# Binder changes against a Klebsiella variicola protein

The target is a substrate binding domain-containing protein from Klebsiella variicola.

Target sequence: MQRARTALDELSAASREVGDFAATPQGTLRVSLPVTFGRELIAPMFPDFLQAYPDIRLDAHFLDRRVDIVAEGFDAVIRLGNVRDSTLTGRELGAFRSQLIASPAYLQRYGEPTHPEQLAAHRCLGFTHHPDWPYWILENGREHIQVTPAGPLTTNISEALLTAVIRATGIALLPGWMVNQAVQCGELVRVLPDWRSAARVSVYALMPPDTLVPAKTRVFIDAVCQQLASSPLWQDELKR

Starting binder: SFKEFLLSLSFETFVALQPEVLAVLRQSLRENNEDGDTEAQIDKKAKQELIEIKMENRDKNGPDVYAG

Folding the sequences together gives this model.
Amino acid sequence: MQRARTALDELSAASREVGDFAATPQGTLRVSLPVTFGRELIAPMFPDFLQAYPDIRLDAHFLDRRVDIVAEGFDAVIRLGNVRDSTLTGRELGAFRSQLIASPAYLQRYGEPTHPEQLAAHRCLGFTHHPDWPYWILENGREHIQVTPAGPLTTNISEALLTAVIRATGIALLPGWMVNQAVQCGELVRVLPDWRSAARVSVYALMPPDTLVPAKTRVFIDAVCQQLASSPLWQDELKR
Amino acid sequence: SFKEFLLSLSFETFVALQPEVLAVLRQSLRENNEDGDTEAQIDKKAKQELIEIKMENRDKNGPDVYAG
Repeated sequence: MQRARTALDELSAASREVGDFAATPQGTLRVSLPVTFGRELIAPMFPDFLQAYPDIRLDAHFLDRRVDIVAEGFDAVIRLGNVRDSTLTGRELGAFRSQLIASPAYLQRYGEPTHPEQLAAHRCLGFTHHPDWPYWILENGREHIQVTPAGPLTTNISEALLTAVIRATGIALLPGWMVNQAVQCGELVRVLPDWRSAARVSVYALMPPDTLVPAKTRVFIDAVCQQLASSPLWQDELKR
Repeated sequence: SFKEFLLSLSFETFVALQPEVLAVLRQSLRENNEDGDTEAQIDKKAKQELIEIKMENRDKNGPDVYAG
């Protein structure tokens, strides 16, 4: 009895040491993040994350393309959009919808629209990665309306579009997380505030398939979730 | 069915065929006009049905990356 109890105690201690080692977040963590979303909403956590996990070396890439997580050797990919490939390990972190935005100076010059039909008379700036491109499908909770944006700028990069909107170039359909700081400080205002894009865009954390999630990857994804939950720029639409 | 066919198209093909799809939806509503709708009411219903099917096609077949 005494020898068996001692052997069990030693096995229990060894099991705890293995568990503690396996649970310790360490090593190089290679991640891919969206360029603007990653910079504005995720990267601010990096200093605190690295202080909390001093054995992690973070290798962060900011990319706005479809990333092959396996072929490119990433431990995690944060992606905006839809994941339809069931072979990937993924976790939906949240969702967002785009809203109509313009500068006060633009609206002073061109008037403020009061219904989506009036957007045909406005300078509507196109973003080619909008899910309904070349259309805007707008909703107000009761009805949908399709608008064809026409104006002086169509681009595939959101930073150029945001710059143009702030400089009174036109009306754009952009995510709240991209524009909320400019709205809060008065550089931009919401247009047709009862209307929003009908397209919901998901935020996914993707990991290599068929593997246990390493501790380094799990704590990173948890930190991303916590950063989003605490950010005044982020309003999750997943439950709406 | 016609809806099942539309949902099988790539989103790009759906968008390219949108005028033809709308014409088929209008004609179907005319042929089944139980409520006595005017042509304006038929057009409104057809456009609404088009938008609903397009959103379903986009969710199934549309782009899977939002650059941002």

All structures and binding outcomes here are predicted, not measured.

## Step 1: R to D at position 58

Q: What does reversing this charge in the binder's third helix do?

A: The variant scores far below the parent sequence, with no reliable pose. Binder R58 packs against target P131, D132 and A199 and forms a salt bridge with D132, which aspartate would probably repel.

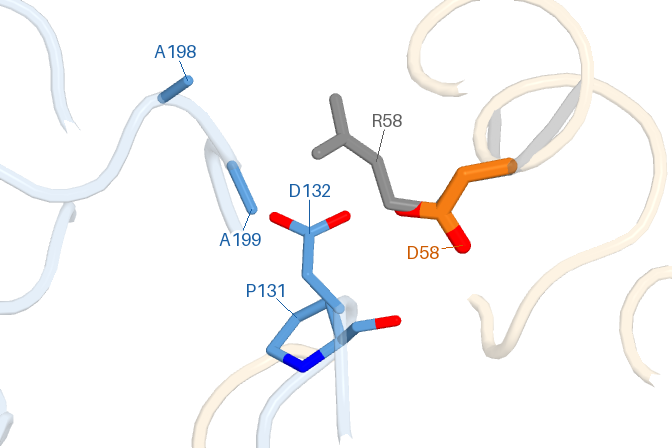
R to D at position 58, overlaid on the parent pose near target P131 and D132, with the old side chain gray, the new orange and the target blue. Each close-up shows one of several predicted models, with close polar atoms joined by dashes; the text goes by what most predictions agree on, which may be fewer bonds.

## Step 2: R to H at position 58, K to L at 60, Y to M at 66

Q: How do these helix and tail changes fare?

A: They come out far behind in the prediction, without a dependable pose. Histidine may miss the salt bridge, and methionine lacks the ring that binder Y66 sets among target L80, F96 and F127. No change is isolated.

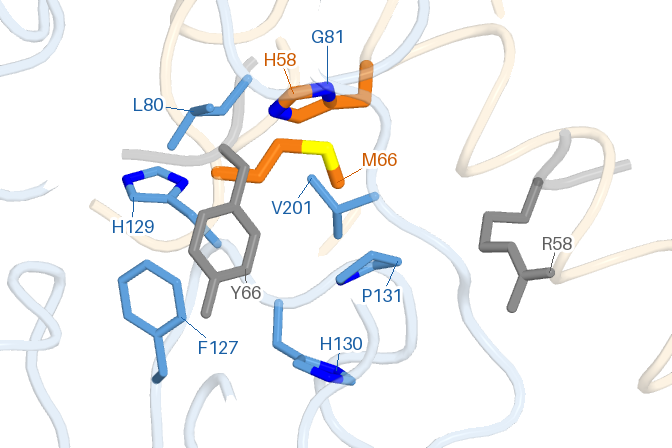
The changes at 58 and 66, with target L80, F127 and P131.

## Step 3: M to S at position 55, D to T at 64

Q: What follows from two small hydroxyl side chains?

A: A much weaker binder is expected, and its placement is uncertain. Binder M55 covers target I137 and H144, while binder D64 pairs with target R66. Either loss could matter.

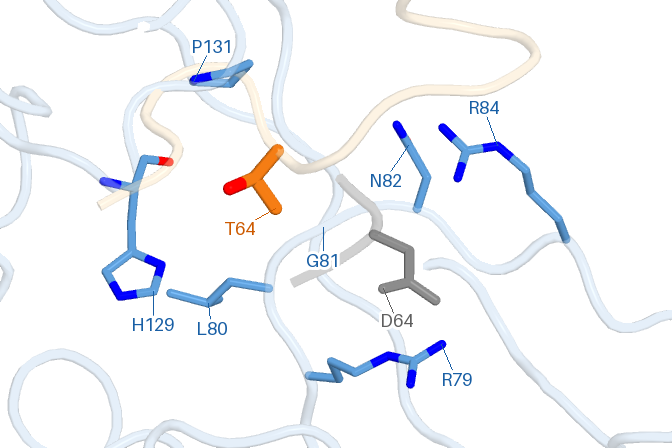
D to T at position 64, overlaid on the parent pose near target R79, N82 and R84.

## Step 4: I to Q at position 51, R to I at 58

Q: Can polar and nonpolar character trade places in helix 3?

A: The pair scores far below the parent sequence and finds no convincing pose. Glutamine may poorly replace binder I51 against target I137 and H144 through Q146, and isoleucine cannot form the salt bridge.

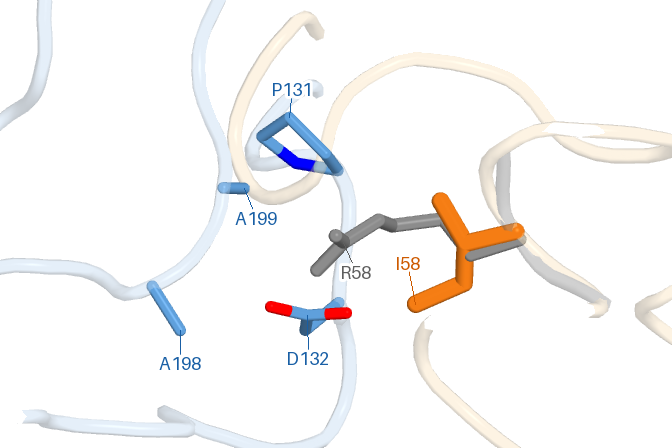
R to I at position 58, overlaid on the parent pose near target D132 and A199.

## Step 5: M to F at position 55, N to S at 61

Q: How does helix 3 take a ring and a serine?

A: The prediction puts it far behind, with no trustworthy pose. Binder N61 only grazes target R84, so suspicion falls on the rigid ring beside target I137 and H144, though that remains unproven.

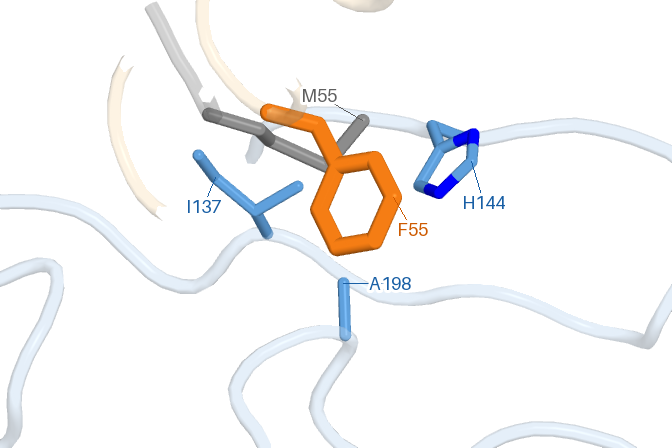
M to F at position 55, with target I137 and H144.

## Step 6: G to F at position 68

Q: What happens when the binder's last residue gains a ring?

A: It comes out ahead in the prediction and becomes the parent sequence. Glycine offers only backbone hydrogen bonds, to target T36, F37 and D64. Phenylalanine keeps the F37 bond and nestles among target L80, F96, F127, P131, P175 and W177, taking over the first three from binder Y66. Filling this hydrophobic pocket likely explains the gain.

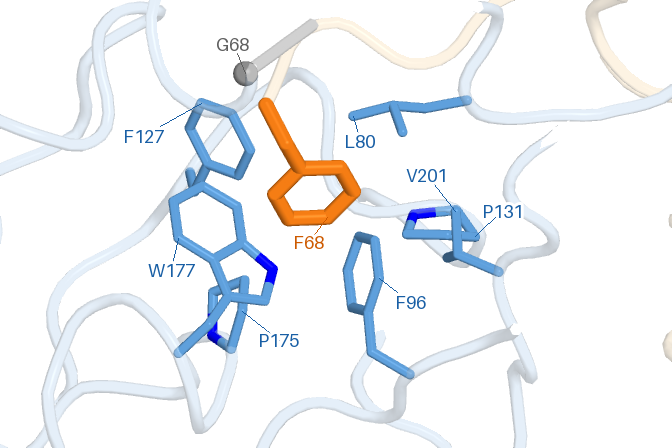
G to F at position 68, with target F96, F127 and W177.

## Step 7: K to L at position 54

Q: Does this helix 3 position need a charge?

A: Leucine scores level with the parent sequence and is not kept. It retains contact with target I137 and trades a hydrogen bond to target Q146 for packing on Y135, apparently an even exchange.

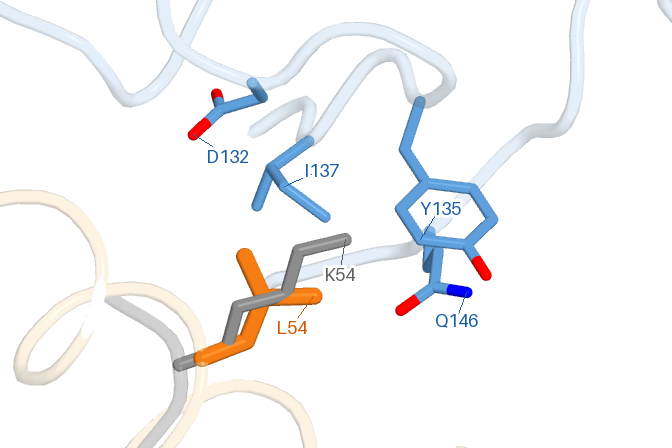
K to L at position 54, with target Y135, I137 and Q146.

## Step 8: Q to R at position 18

Q: How does arginine suit helix 2?

A: It is expected to give a weaker binder. Binder Q18 rests on target Y135, whereas arginine only brushes Y135 and Q146. The lost packing may be responsible, although tail contacts also shift.

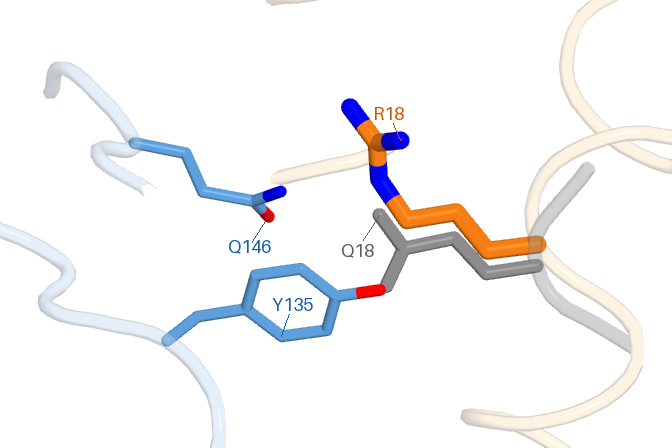
Q to R at position 18, with target Y135 and Q146.

## Step 9: F to T at position 11, Q to E at 18

Q: What about threonine and an acid in helix 2?

A: The prediction is about even, so the parent sequence stays. Binder E18 keeps the packing on target Y135 and adds a hydrogen bond. Threonine makes no lasting contact, but binder F11 has little to lose.

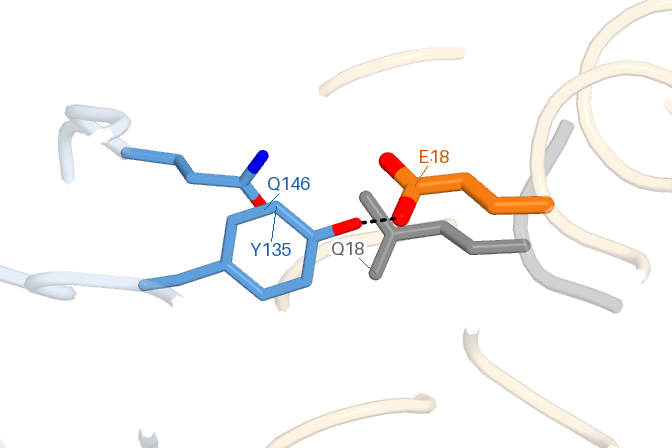
Q to E at position 18, with target Y135 and Q146.

## Step 10: F to Q at position 11, A to P at 67

Q: What do a helix amide and a tail proline bring?

A: Together they score above the parent sequence, and both carry forward. Binder Q11 hydrogen-bonds to the backbone of target P131. Proline keeps alanine's contacts with target D64 and H129, adds F127 and may stiffen the tail. Binder F68 loses target F37 and L80. Neither change can claim the gain alone.

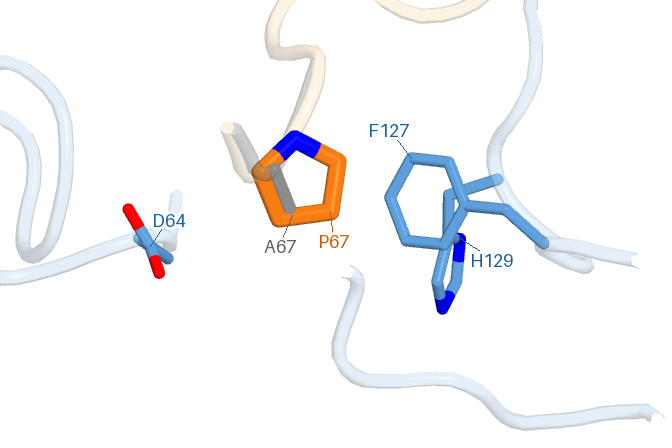
A to P at position 67, with target D64, F127 and H129.

## Step 11: K to A at position 60, P to K at 63

Q: Can a lysine move from helix 3 to the tail?

A: This comes out behind in the prediction. Backbone bonds to target R84 and N82 persist, and binder K63 adds a hydrogen bond to target H129, so the contacts leave the drop unexplained.

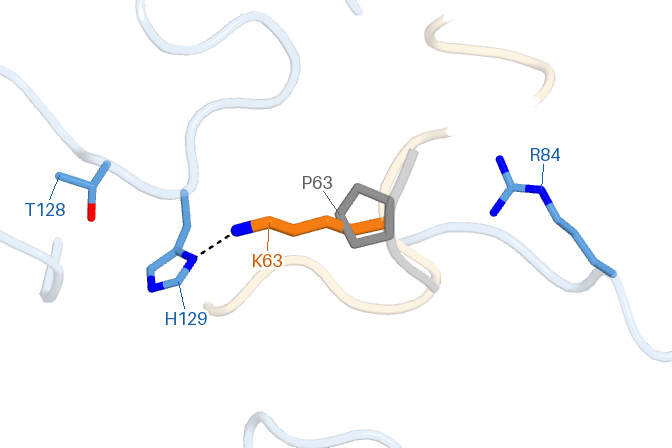
P to K at position 63, with target R84 and H129.

## Step 12: V to I at position 15, Q to H at 18, K to M at 54

Q: How do these changes across two helices combine?

A: A stronger binder is expected, and all three enter the parent sequence. Binder I15 touches target P134 as valine does. Binder H18 packs against and hydrogen-bonds to target Y135 and Q146, while binder M54 gives up lysine's Q146 bond and covers Y135 and I137. Enclosing Y135 may help, but the credit cannot be divided. Binder Q11 loses its P131 bond.

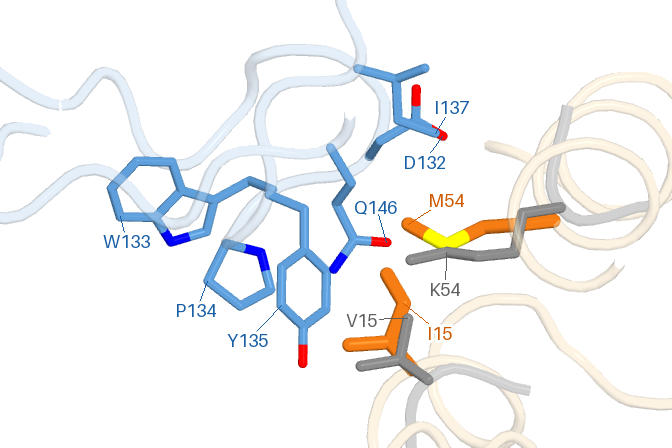
The changes at 15 and 54, with target P134, Y135 and I137.

## Step 13: D to E at position 64

Q: Does the length of the tail's acid matter?

A: Glutamate ties in the prediction and is not adopted. It keeps the salt bridge to target R66 and swaps the one to R84 for R79, suggesting that this arginine cluster accepts either acid.

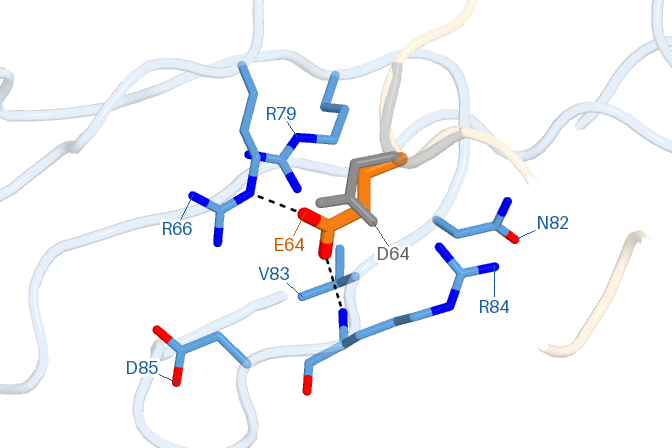
D to E at position 64, with target R66, R79 and R84.

## Step 14: D to P at position 59, P to V at 63, P to Y at 67

Q: What comes of redistributing prolines?

A: The variant scores far below the parent sequence, its pose unresolved. Proline could distort helix 3 where the backbone binds target R84, valine could loosen the tail, and tyrosine could crowd target F127 and H129.

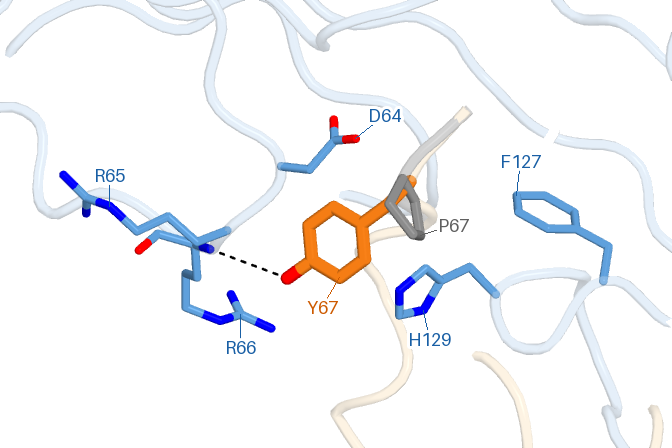
P to Y at position 67, with target D64, F127 and H129.

## Step 15: I to F at position 51

Q: How does a larger hydrophobic residue sit in helix 3?

A: It falls far behind in the prediction. The ring keeps target I137 and H144 and reaches A198, but loses I145 and Q146. Binder M55 also loses its packing, suggesting that the bulk displaces its neighbor.

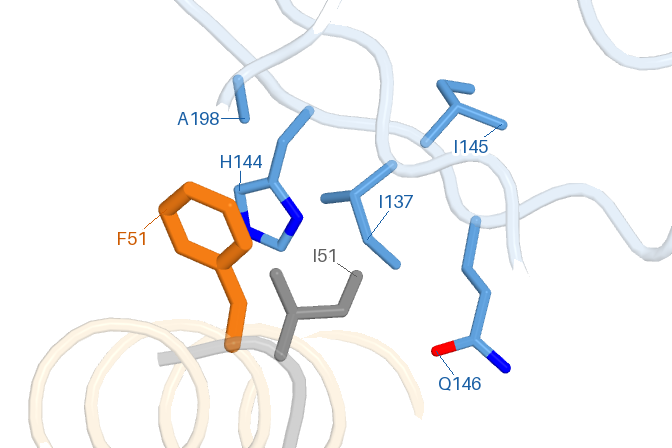
I to F at position 51, with target I137, H144 and A198.

## Step 16: N to D at position 61, D to L at 64

Q: Can the acid shift from the tail to helix 3?

A: The result is expected to be a much weaker binder. Binder L64 touches target R66 and R84 but cannot form salt bridges, and binder D61 only skims R84. Lost charge pairing is the likely, though not isolated, cause.

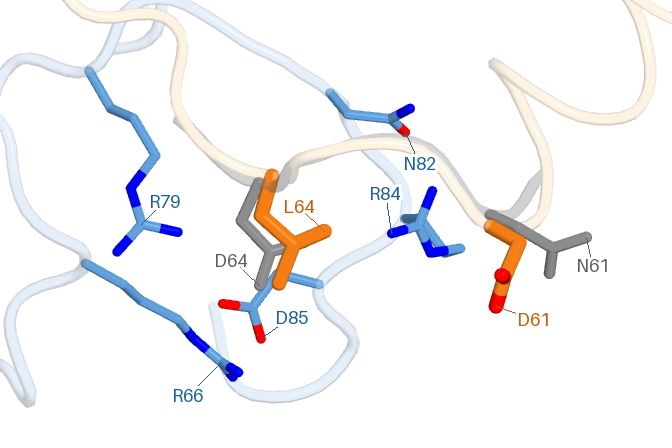
The changes at 61 and 64, with target R66, R79 and R84.

## The resulting design

The best design comes from step 12. It carries the changes from steps 6, 10 and 12 and scores far above the start, with a confidently predicted interface.

Final binder: SFKEFLLSLSQETFIALHPEVLAVLRQSLRENNEDGDTEAQIDKKAKQELIEIMMENRDKNGPDVYPF

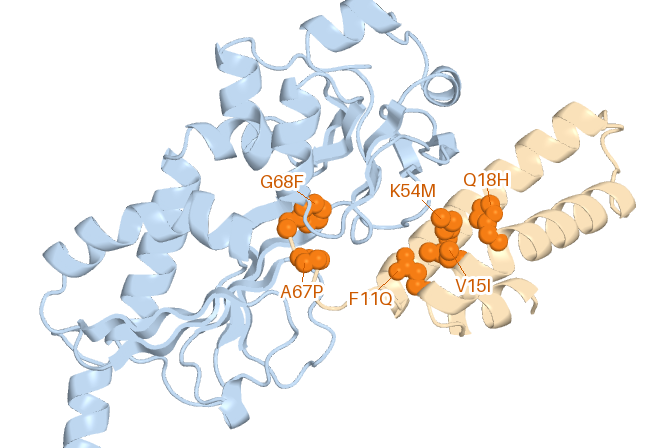
The final complex, target pale blue and binder pale orange, with changed side chains as orange spheres.

## What this target wants

The predictions favor an aromatic residue at binder position 68, in the pocket around target F96, F127 and W177. They also favor an acid at binder 64 facing the target's arginines, R58 opposite target D132, and binder I51 and M55 over target I137 and H144. Binder backbone from 58 to 66 ties these patches together through target L80, N82 and R84.

Binder I15, H18, M54 and P67 add packing, though each is supported only in combination, and position 11 seems tolerant. The predictions argue against an acid at binder 58, a bulky ring at 51, arginine at 18 and, less certainly, replacing M55 or P63 or removing the charge at 64.